User: The target is the HTH LytTR-type domain of the transcriptional regulatory protein LytR from Staphylococcus aureus, and the binder is a nanobody.

Target: LPVEIDDKIHMLKQQNIIGIGTHNGITTIHTTNHKYETTEPLNRYEKRLNPTYFIRIHRSYIINTKHIKEVQQWFNYTYMVILTNGVKMQVGRSFMKDFKASIGL

Starting nanobody: QLQLVESGGGLVQAGGSMRLSCAASGFDVNASMGWHRQAPGKQRELVAKIARGITIYDDSVKGRFTISRDNTKNTVYLQMNSLKVEDTAVYYCAATFYIGRDELEYWGQGTQVTVSS

Folding the sequences together gives this model.
């Protein structure tokens, strides 16, 4: 996965990517050993990630399903995903059906 | 033929422990398996679910109940510790799988758990 930061392109191995979140125009890519911050929109990475392992679970979140540590019930009939790095990412209400089908919940 | 058979229910004192078992036959090992419970006069509620090693617990049982699965026996277990009177219910084994996006859900007949003070 190419990620551009400060005019350098970092080639990230997708297997090491835990999840991706965006807040206030900053996209954070969580990996097993480092996190990367970029201004690229989330859907750019969604198009380049392997859909077998990566799913969009919220307008702000993409997760690697191999890095799910725990899933908890959450408000408004949604789930909270806890990733292997401890980061928490809520499944959006409109994403719940596809999330459950993708991971077999 | 698809079949879910619960066992392990009964009477237990508050603070005690109990283990429920659910033997599944005819189901894919990748089917989601879980436990629901229904107390008298209440709606059936999720207790715990397991799919491909991912677990979900109702908040009321976290830290007390543990769901686990033995894929070689196609059996799911619910270890219930520190039982409370409010855990009294009929416990149902359920299996969930998907055909595309369509959820299919199968239920056992249930086993009674009674927690006495």
């Amino acid at each position: 996965l190419p990620v551009e930061i400060d005019d350098k392109i970092h080639m990230l191995k997708q297997q090491n990517i835990i999840g991706i979140g965006t807040h206030n125009g900053i996209t954070t890519i969580h990996t097993t050993n480092h996190k990367y911050e970029t201004t690229e929109p989330l859907n750019r990475y969604e198009k380049r990630l392997n859909p077998t392992y990566f799913i969009r679970i919220h307008r702000s979140y993409i997760i690697n399903t191999k890095h799910i540590k725990e899933v908890q019930q959450w408000f408004n009939y949604t789930y909270m995903v806890i990733l292997t790095n401890g980061v928490k990412m809520q499944v959006g209400r409109s994403f719940m059906k596809d999330f459950k089908a993708s991971i077999g919940l | 033929q698809l079949q879910l058979v619960e066992s392990g229910g009964g009477l237990v004192q508050a603070g005690g422990s109990m283990r429920l078992s659910c033997a599944a036959s005819g189901f894919d090992v990748n089917a989601s398996m879980g436990w629901h419970r229904q107390a008298p006069g209440k709606q059936r509620e999720l207790v715990a679910k397991i799919a491909r090693g991912i677990t979900i617990y109702d908040d009321s049982v976290k830290g007390r109940f543990t769901i686990s699965r033995d894929n070689t026996k196609n059996t799911v277990y619910l270890q219930m510790n520190s039982l409370k009177v409010e855990d009294t219910a009929v416990y149902y084994c359920a299996a969930t799988f998907y055909i595309g996006r369509d959820e299919l859900e199968y239920w056992g007949q249930g086993t009674q758990v009674t927690v006495s003070s």

What is the site like?

Expert: It combines target strand residues E70, V71, Q72, Q73 and Y79, helical residues K97, D98 and K100 through I103, and loop residues I68, G104 and L105. Numbering runs sequentially along each chain, not by an antibody scheme. All structures and outcomes here are computed predictions, untested by experiment.

Each variant is compared with the parent, the best design so far. Initially that is the starting nanobody, which has no reliable placement on the target.

User: What does I54V do in the binder's CDR2?

Expert: I54 has no dependable contacts, and the variant is an equally poor predicted binder. Trimming one carbon leaves the placement uncertain.

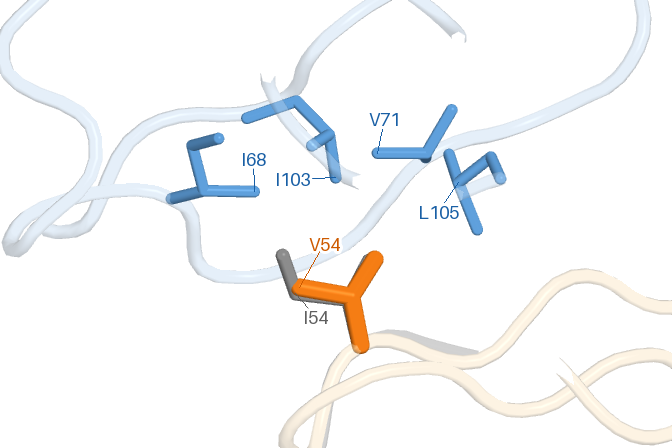
I54V beside target I68, V71, I103 and L105, with the old side chain gray, the new one orange and target residues blue. Here and below, any dashes link polar atoms that lie close in one sampled model; the discussion ignores those that don't recur across predictions.

User: And G100W, in CDR3?

Expert: Binder G100 has no established partner. Computed binding stays just as weak, and the large aromatic ring finds no clear foothold.

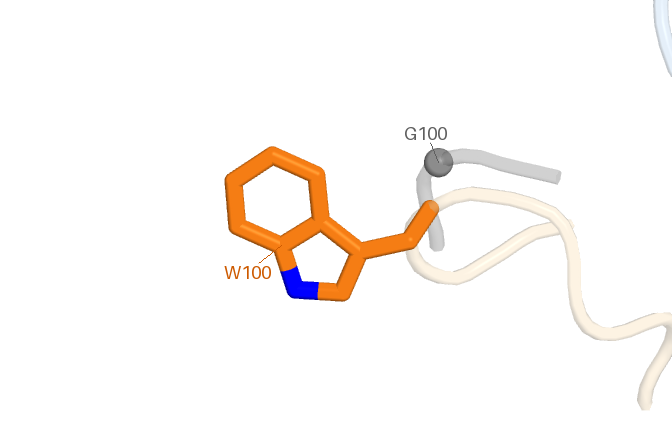
G100W with the parent overlaid on the new pose and no target residue close enough to draw.

User: What about R52S in CDR2?

Expert: No contacts can be assigned to binder R52. The variant scores level with the parent, still unsettled without the long, positive side chain.

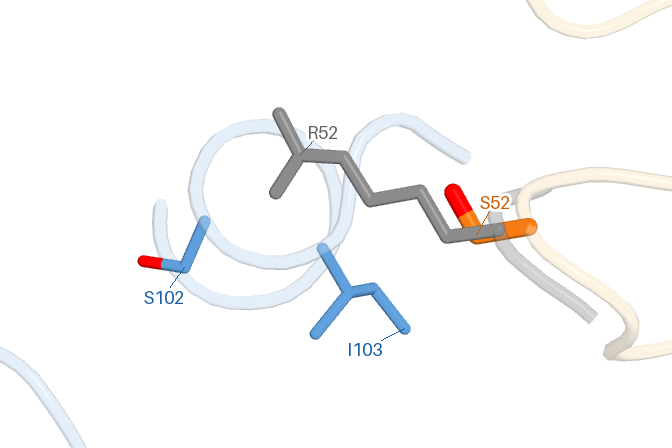
R52S beside target S102 and I103.

User: How does Y98W in CDR3 fare?

Expert: Binder Y98 also lacks defined partners, and computed binding is unchanged. A larger ring alone does not anchor this parent.

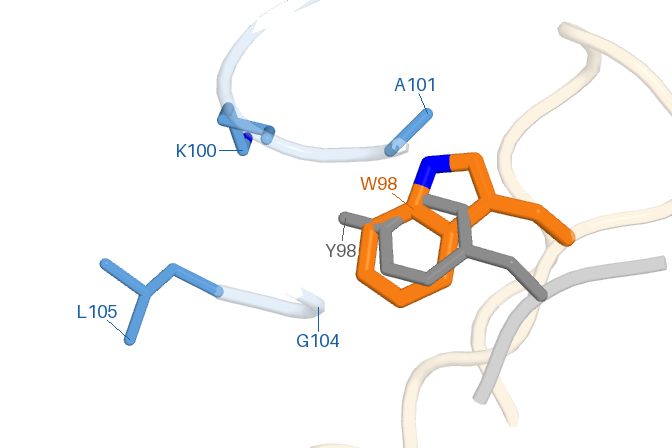
Y98W beside target K100, A101, G104 and L105.

User: What happens with K49M+I54Y+I56Y+Y98A?

Expert: These binder positions, three in CDR2 and one in CDR3, have no trustworthy contacts. The variant scores as poorly as the parent, and its placement is too uncertain to interpret.

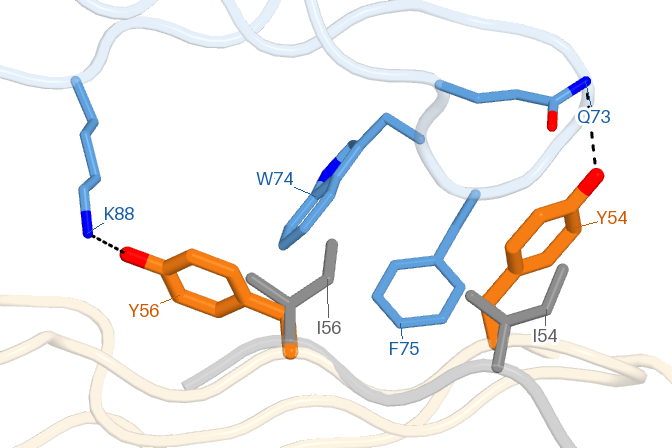
I56Y and I54Y beside target Q73, W74, F75 and K88, with the parent overlaid on the new pose.

User: And K49G+I56L+R101D?

Expert: This removes two positive binder charges and adds a negative one in CDR3, all at positions without clear partners. Computed binding does not move, and no convincing interface emerges.

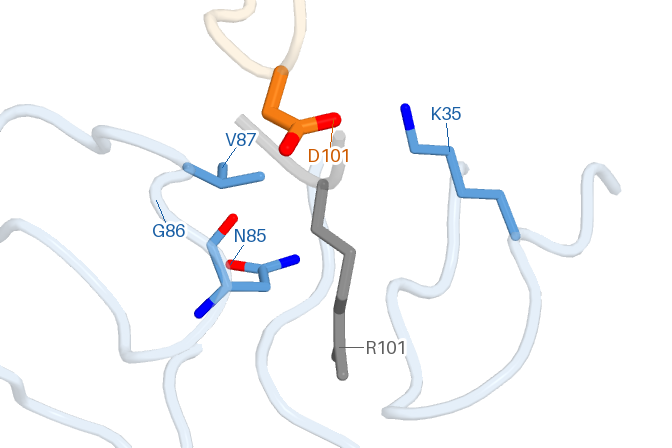
R101D beside target K35, N85, G86 and V87, with the parent overlaid on the new pose.

User: What does R52H do?

Expert: Binder R52, still without defined contacts, becomes a mostly neutral ring. The result is an equally poor predicted binder, as hard to place as the serine version.

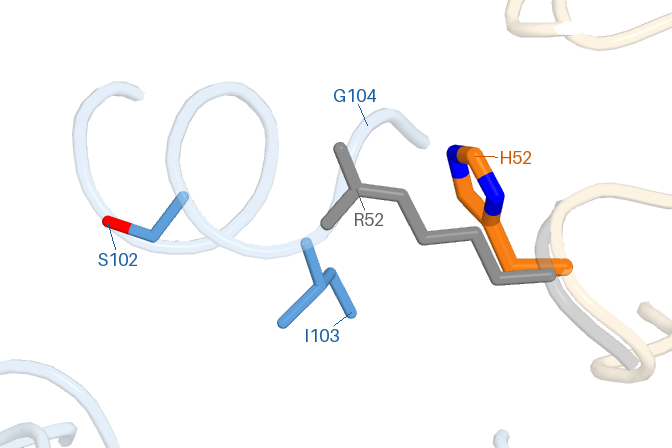
R52H beside target S102, I103 and G104.

User: How about I54R+Y98L+R101Q?

Expert: None of these binder residues has a reliable partner, and the variant scores no differently. Moving a positive charge from CDR3 to CDR2 while dropping a ring settles nothing, so the starting nanobody remains the parent.

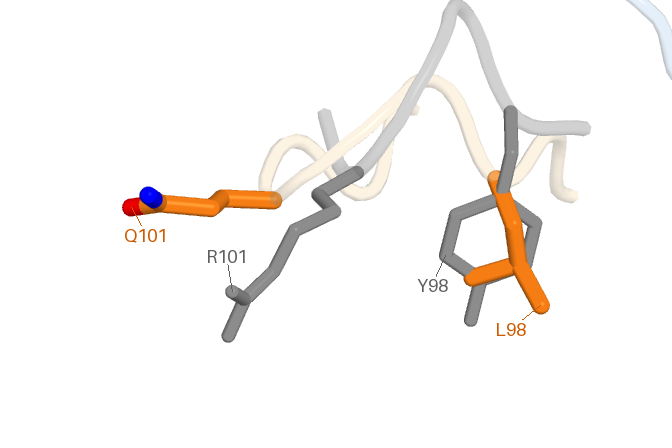
Y98L and R101Q with the parent overlaid on the new pose and no target residue close enough to draw.

User: What about I56L+F97T+I99R?

Expert: Binder I56 in CDR2 and F97 and I99 in CDR3 have no assignable contacts. The variant scores above the parent and replaces it.

The nanobody now has a defined position, with its L56 resting against target V71, Q72 and Y79. Binder T97 and R99 make no lasting target contact. Leucine plausibly suits the nonpolar parts of that strand surface, but it brings no gain in K49G+I56L+R101D. Context seems to matter, and no single swap can take the credit.

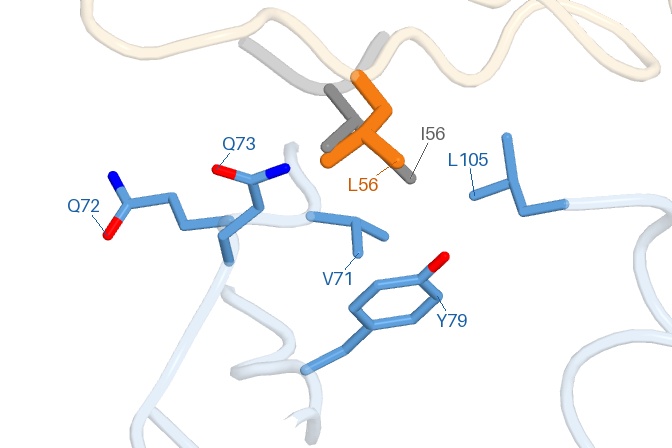
I56L beside target V71, Q72, Q73, Y79 and L105.

User: What does T55S+G100M+R101H do?

Expert: Binder T55 grazes target V71, and binder G100 grazes target A101. Binder R101 forms a salt bridge with target D98 and lies against target K97, despite their like charges.

Computed binding goes down, and the placement becomes uncertain again. Losing the salt bridge is one plausible cause, though replacing a flexible glycine or trimming the threonine could also disturb the loops.

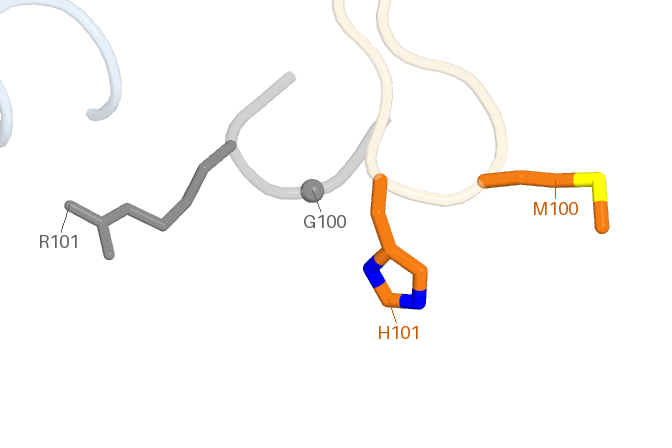
R101H and G100M with the parent overlaid on the new pose and no target residue close enough to draw.

User: And A51Y in CDR2?

Expert: Binder A51 sits against target G104 and L105. The swap is predicted to destabilize the complex, and no dependable arrangement remains. A space that fits a methyl group probably cannot hold a tyrosine ring.

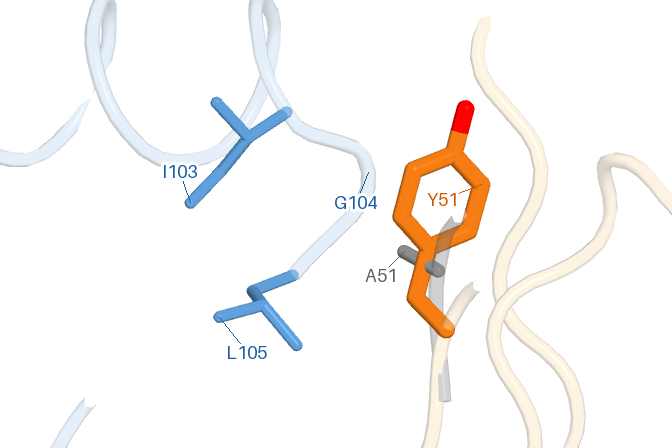
A51Y beside target I103, G104 and L105.

User: How does V29S+N30S+T97I+Y98W fare?

Expert: Binder V29 and N30 in CDR1, like T97, have no persistent target contact, while Y98 lies against target K100, A101 and G104. This is a better predicted binder and becomes the parent.

Binder W98 keeps those contacts and also reaches target L105, while the other new residues stay out of steady contact. The broader ring may help now that there is an interface to extend, unlike in the starting nanobody, but the accompanying swaps could contribute too.

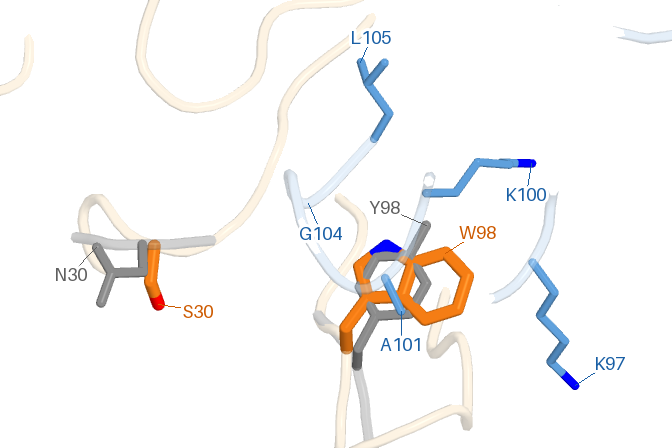
Y98W and N30S, shown with target K97, K100, A101, G104 and L105.

User: What about S32A+I97T+L104I+E105L?

Expert: Binder S32 in CDR1 hydrogen-bonds to the backbone of target G104, and the three CDR3 residues have no regular partners. Computed binding is about the same, so the parent stays.

Binder A32 only brushes target G104. Binder W98 loses touch with target K100, and binder R101 with target K97. Meanwhile, binder R52 gains a hydrogen bond to the target I103 backbone, binder D102 forms a salt bridge with target K97, and binder K49 nears the like-charged target K100. These gains and losses may roughly cancel.

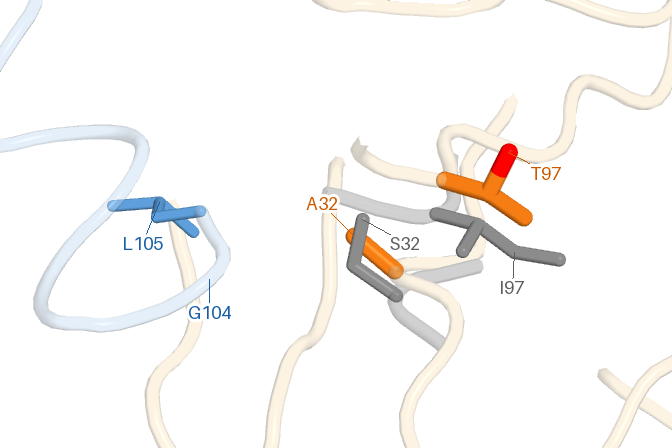
S32A and I97T, shown with target G104 and L105.

User: And L56N+G100M+R101E?

Expert: Binder L56 nestles against target V71, Q72, Q73 and Y79. Binder G100 skims target A101, and binder R101 contacts target K97 and pairs with target D98.

The variant scores far below the parent and cannot be placed reliably. Asparagine probably serves the strand patch poorly, and glutamate could repel target D98. The methionine may contribute too, since the effects are not separated.

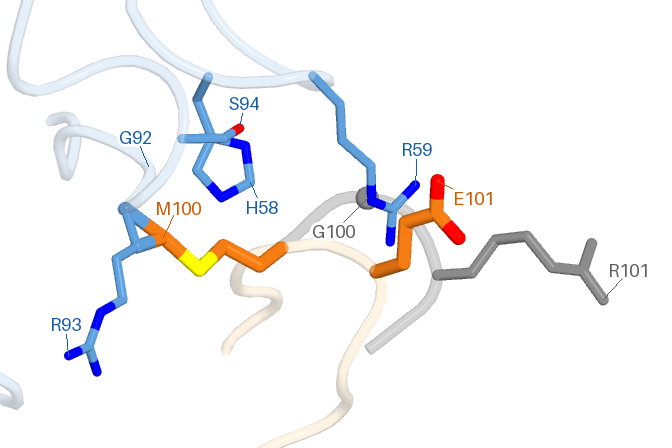
R101E and G100M, shown with target H58, R59, G92, R93 and S94 and the parent overlaid on the new pose.

User: What happens with G53F+L56I+W98Y+R99P?

Expert: Binder G53 and R99 have no consistent target contacts. Binder L56 covers the strand patch, and W98 covers target K100, A101, G104 and L105. The variant is a poorer predicted binder.

The nanobody shifts. Its F53 meets target I68, V71 and I103, with a backbone hydrogen bond to V71. Its R52 hydrogen-bonds to the backbone of target S102 and I103, and its S32 presses on target G104. However, binder I56 now touches target Q73 and L105, and binder Y98 keeps only target G104. Binder K49 loses its hydrogen bond to target L105, binder I54 its contact with target I68, and framework K62 its salt bridge with target E70. The new contacts apparently fail to repay those losses.

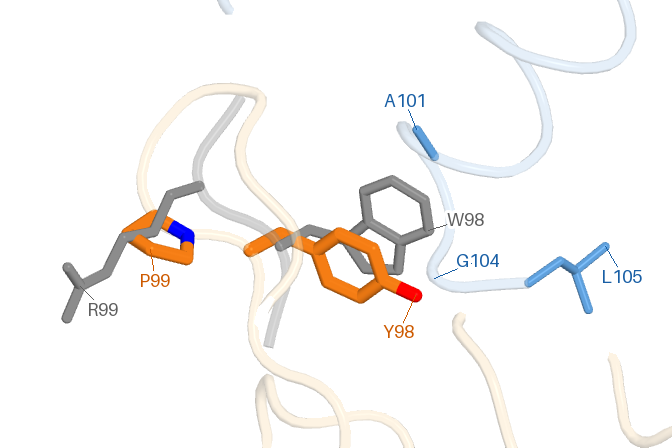
W98Y and R99P, shown with target A101, G104 and L105 and the parent overlaid on the new pose.

User: How about S32G+D58Q+W98D+R101Q?

Expert: Binder S32 bonds to the target G104 backbone, and binder D58 in CDR2 lightly touches target Q73. Binder W98 spans the target's helix end and loop, while binder R101 pairs with target D98.

Computed binding goes down sharply, leaving no credible placement. Trading a broad ring for a small acid while removing the salt bridge is a likely cause, although no swap is isolated.

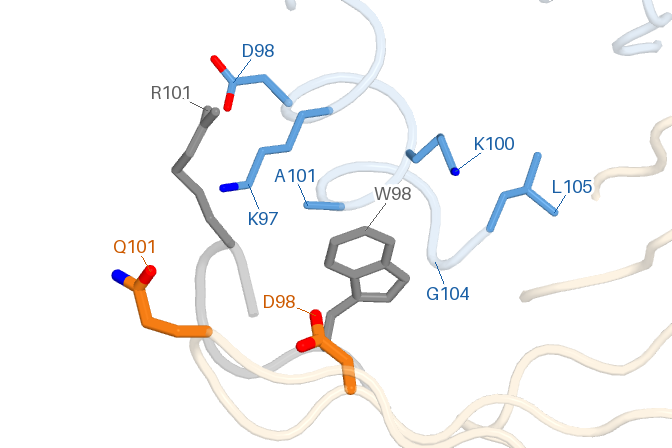
W98D and R101Q beside target K97, D98, K100, A101, G104 and L105.

User: What does R52K do?

Expert: Binder R52 makes only glancing contact with target S102 and I103. The variant scores slightly above the parent and is carried forward.

Binder K52 touches the same residues just as lightly, so local contacts do not explain the gain. Elsewhere, the charge of binder R101 is no longer close to that of target K97, which might ease repulsion.

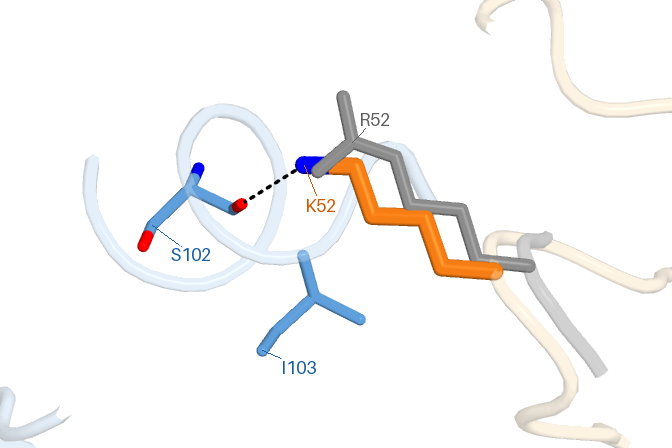
R52K beside target S102 and I103.

User: And S32G by itself?

Expert: Binder S32 still hydrogen-bonds to the backbone of target G104. The swap is predicted to stabilize the complex and is kept.

Binder G32 merely grazes target G104, but binder W98 gains a hydrogen bond to the target L105 backbone, even as binder R101 again approaches the charge of target K97. Glycine may give the tryptophan room or flexibility that alanine, tried only in combination, does not. The result also suggests that the other swaps account for the drop with S32G+D58Q+W98D+R101Q.

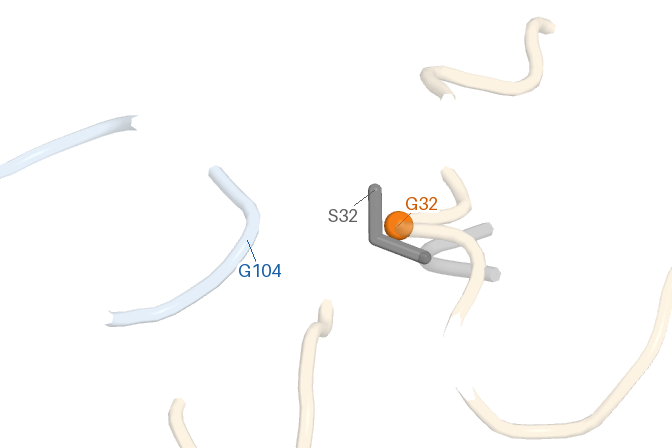
S32G beside target G104.

User: Which design is best overall?

Expert: The one carrying V29S+N30S+S32G+R52K+I56L+F97I+Y98W+I99R. It is a far better predicted binder than the start, though its modelled interface is only moderately certain.

Its sequence: QLQLVESGGGLVQAGGSMRLSCAASGFDSSAGMGWHRQAPGKQRELVAKIAKGITLYDDSVKGRFTISRDNTKNTVYLQMNSLKVEDTAVYYCAATIWRGRDELEYWGQGTQVTVSS

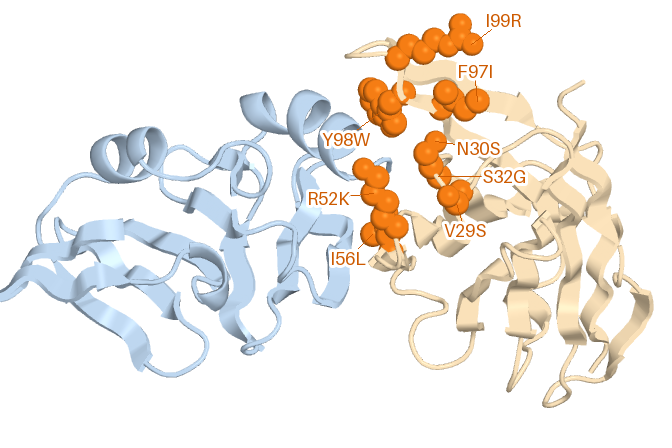
The whole final complex, with the target pale blue, the binder pale orange and side chains that differ from the start as orange spheres.

User: What does this target want from a binder?

Expert: The predictions favor aliphatic CDR2 side chains along the target strands. Binder L56 covers target V71, Q72, Q73 and Y79, and binder I54 meets target I68 and V71. Between them, binder T55 pairs backbone to backbone with target V71.

At the helix end and loop, they favor one large aromatic with small neighbors. Binder W98 lies across target K97, K100, A101, G104 and L105 and hydrogen-bonds to the L105 backbone, with alanine at binder position 51 and glycine at 32. Binder K49 rests on target L105, while binder K52 contacts target I103 and, in the final model, hydrogen-bonds to the target S102 backbone.

Positive side chains complement the site's acids, with binder R101 pairing with target D98 and binder K62 with target E70.

The predictions disfavor a bulky ring at binder position 51. On the less direct evidence of combined swaps, they also disfavor a polar residue at binder position 56, an acid at 98, methionine at 100 and losing the arginine at 101.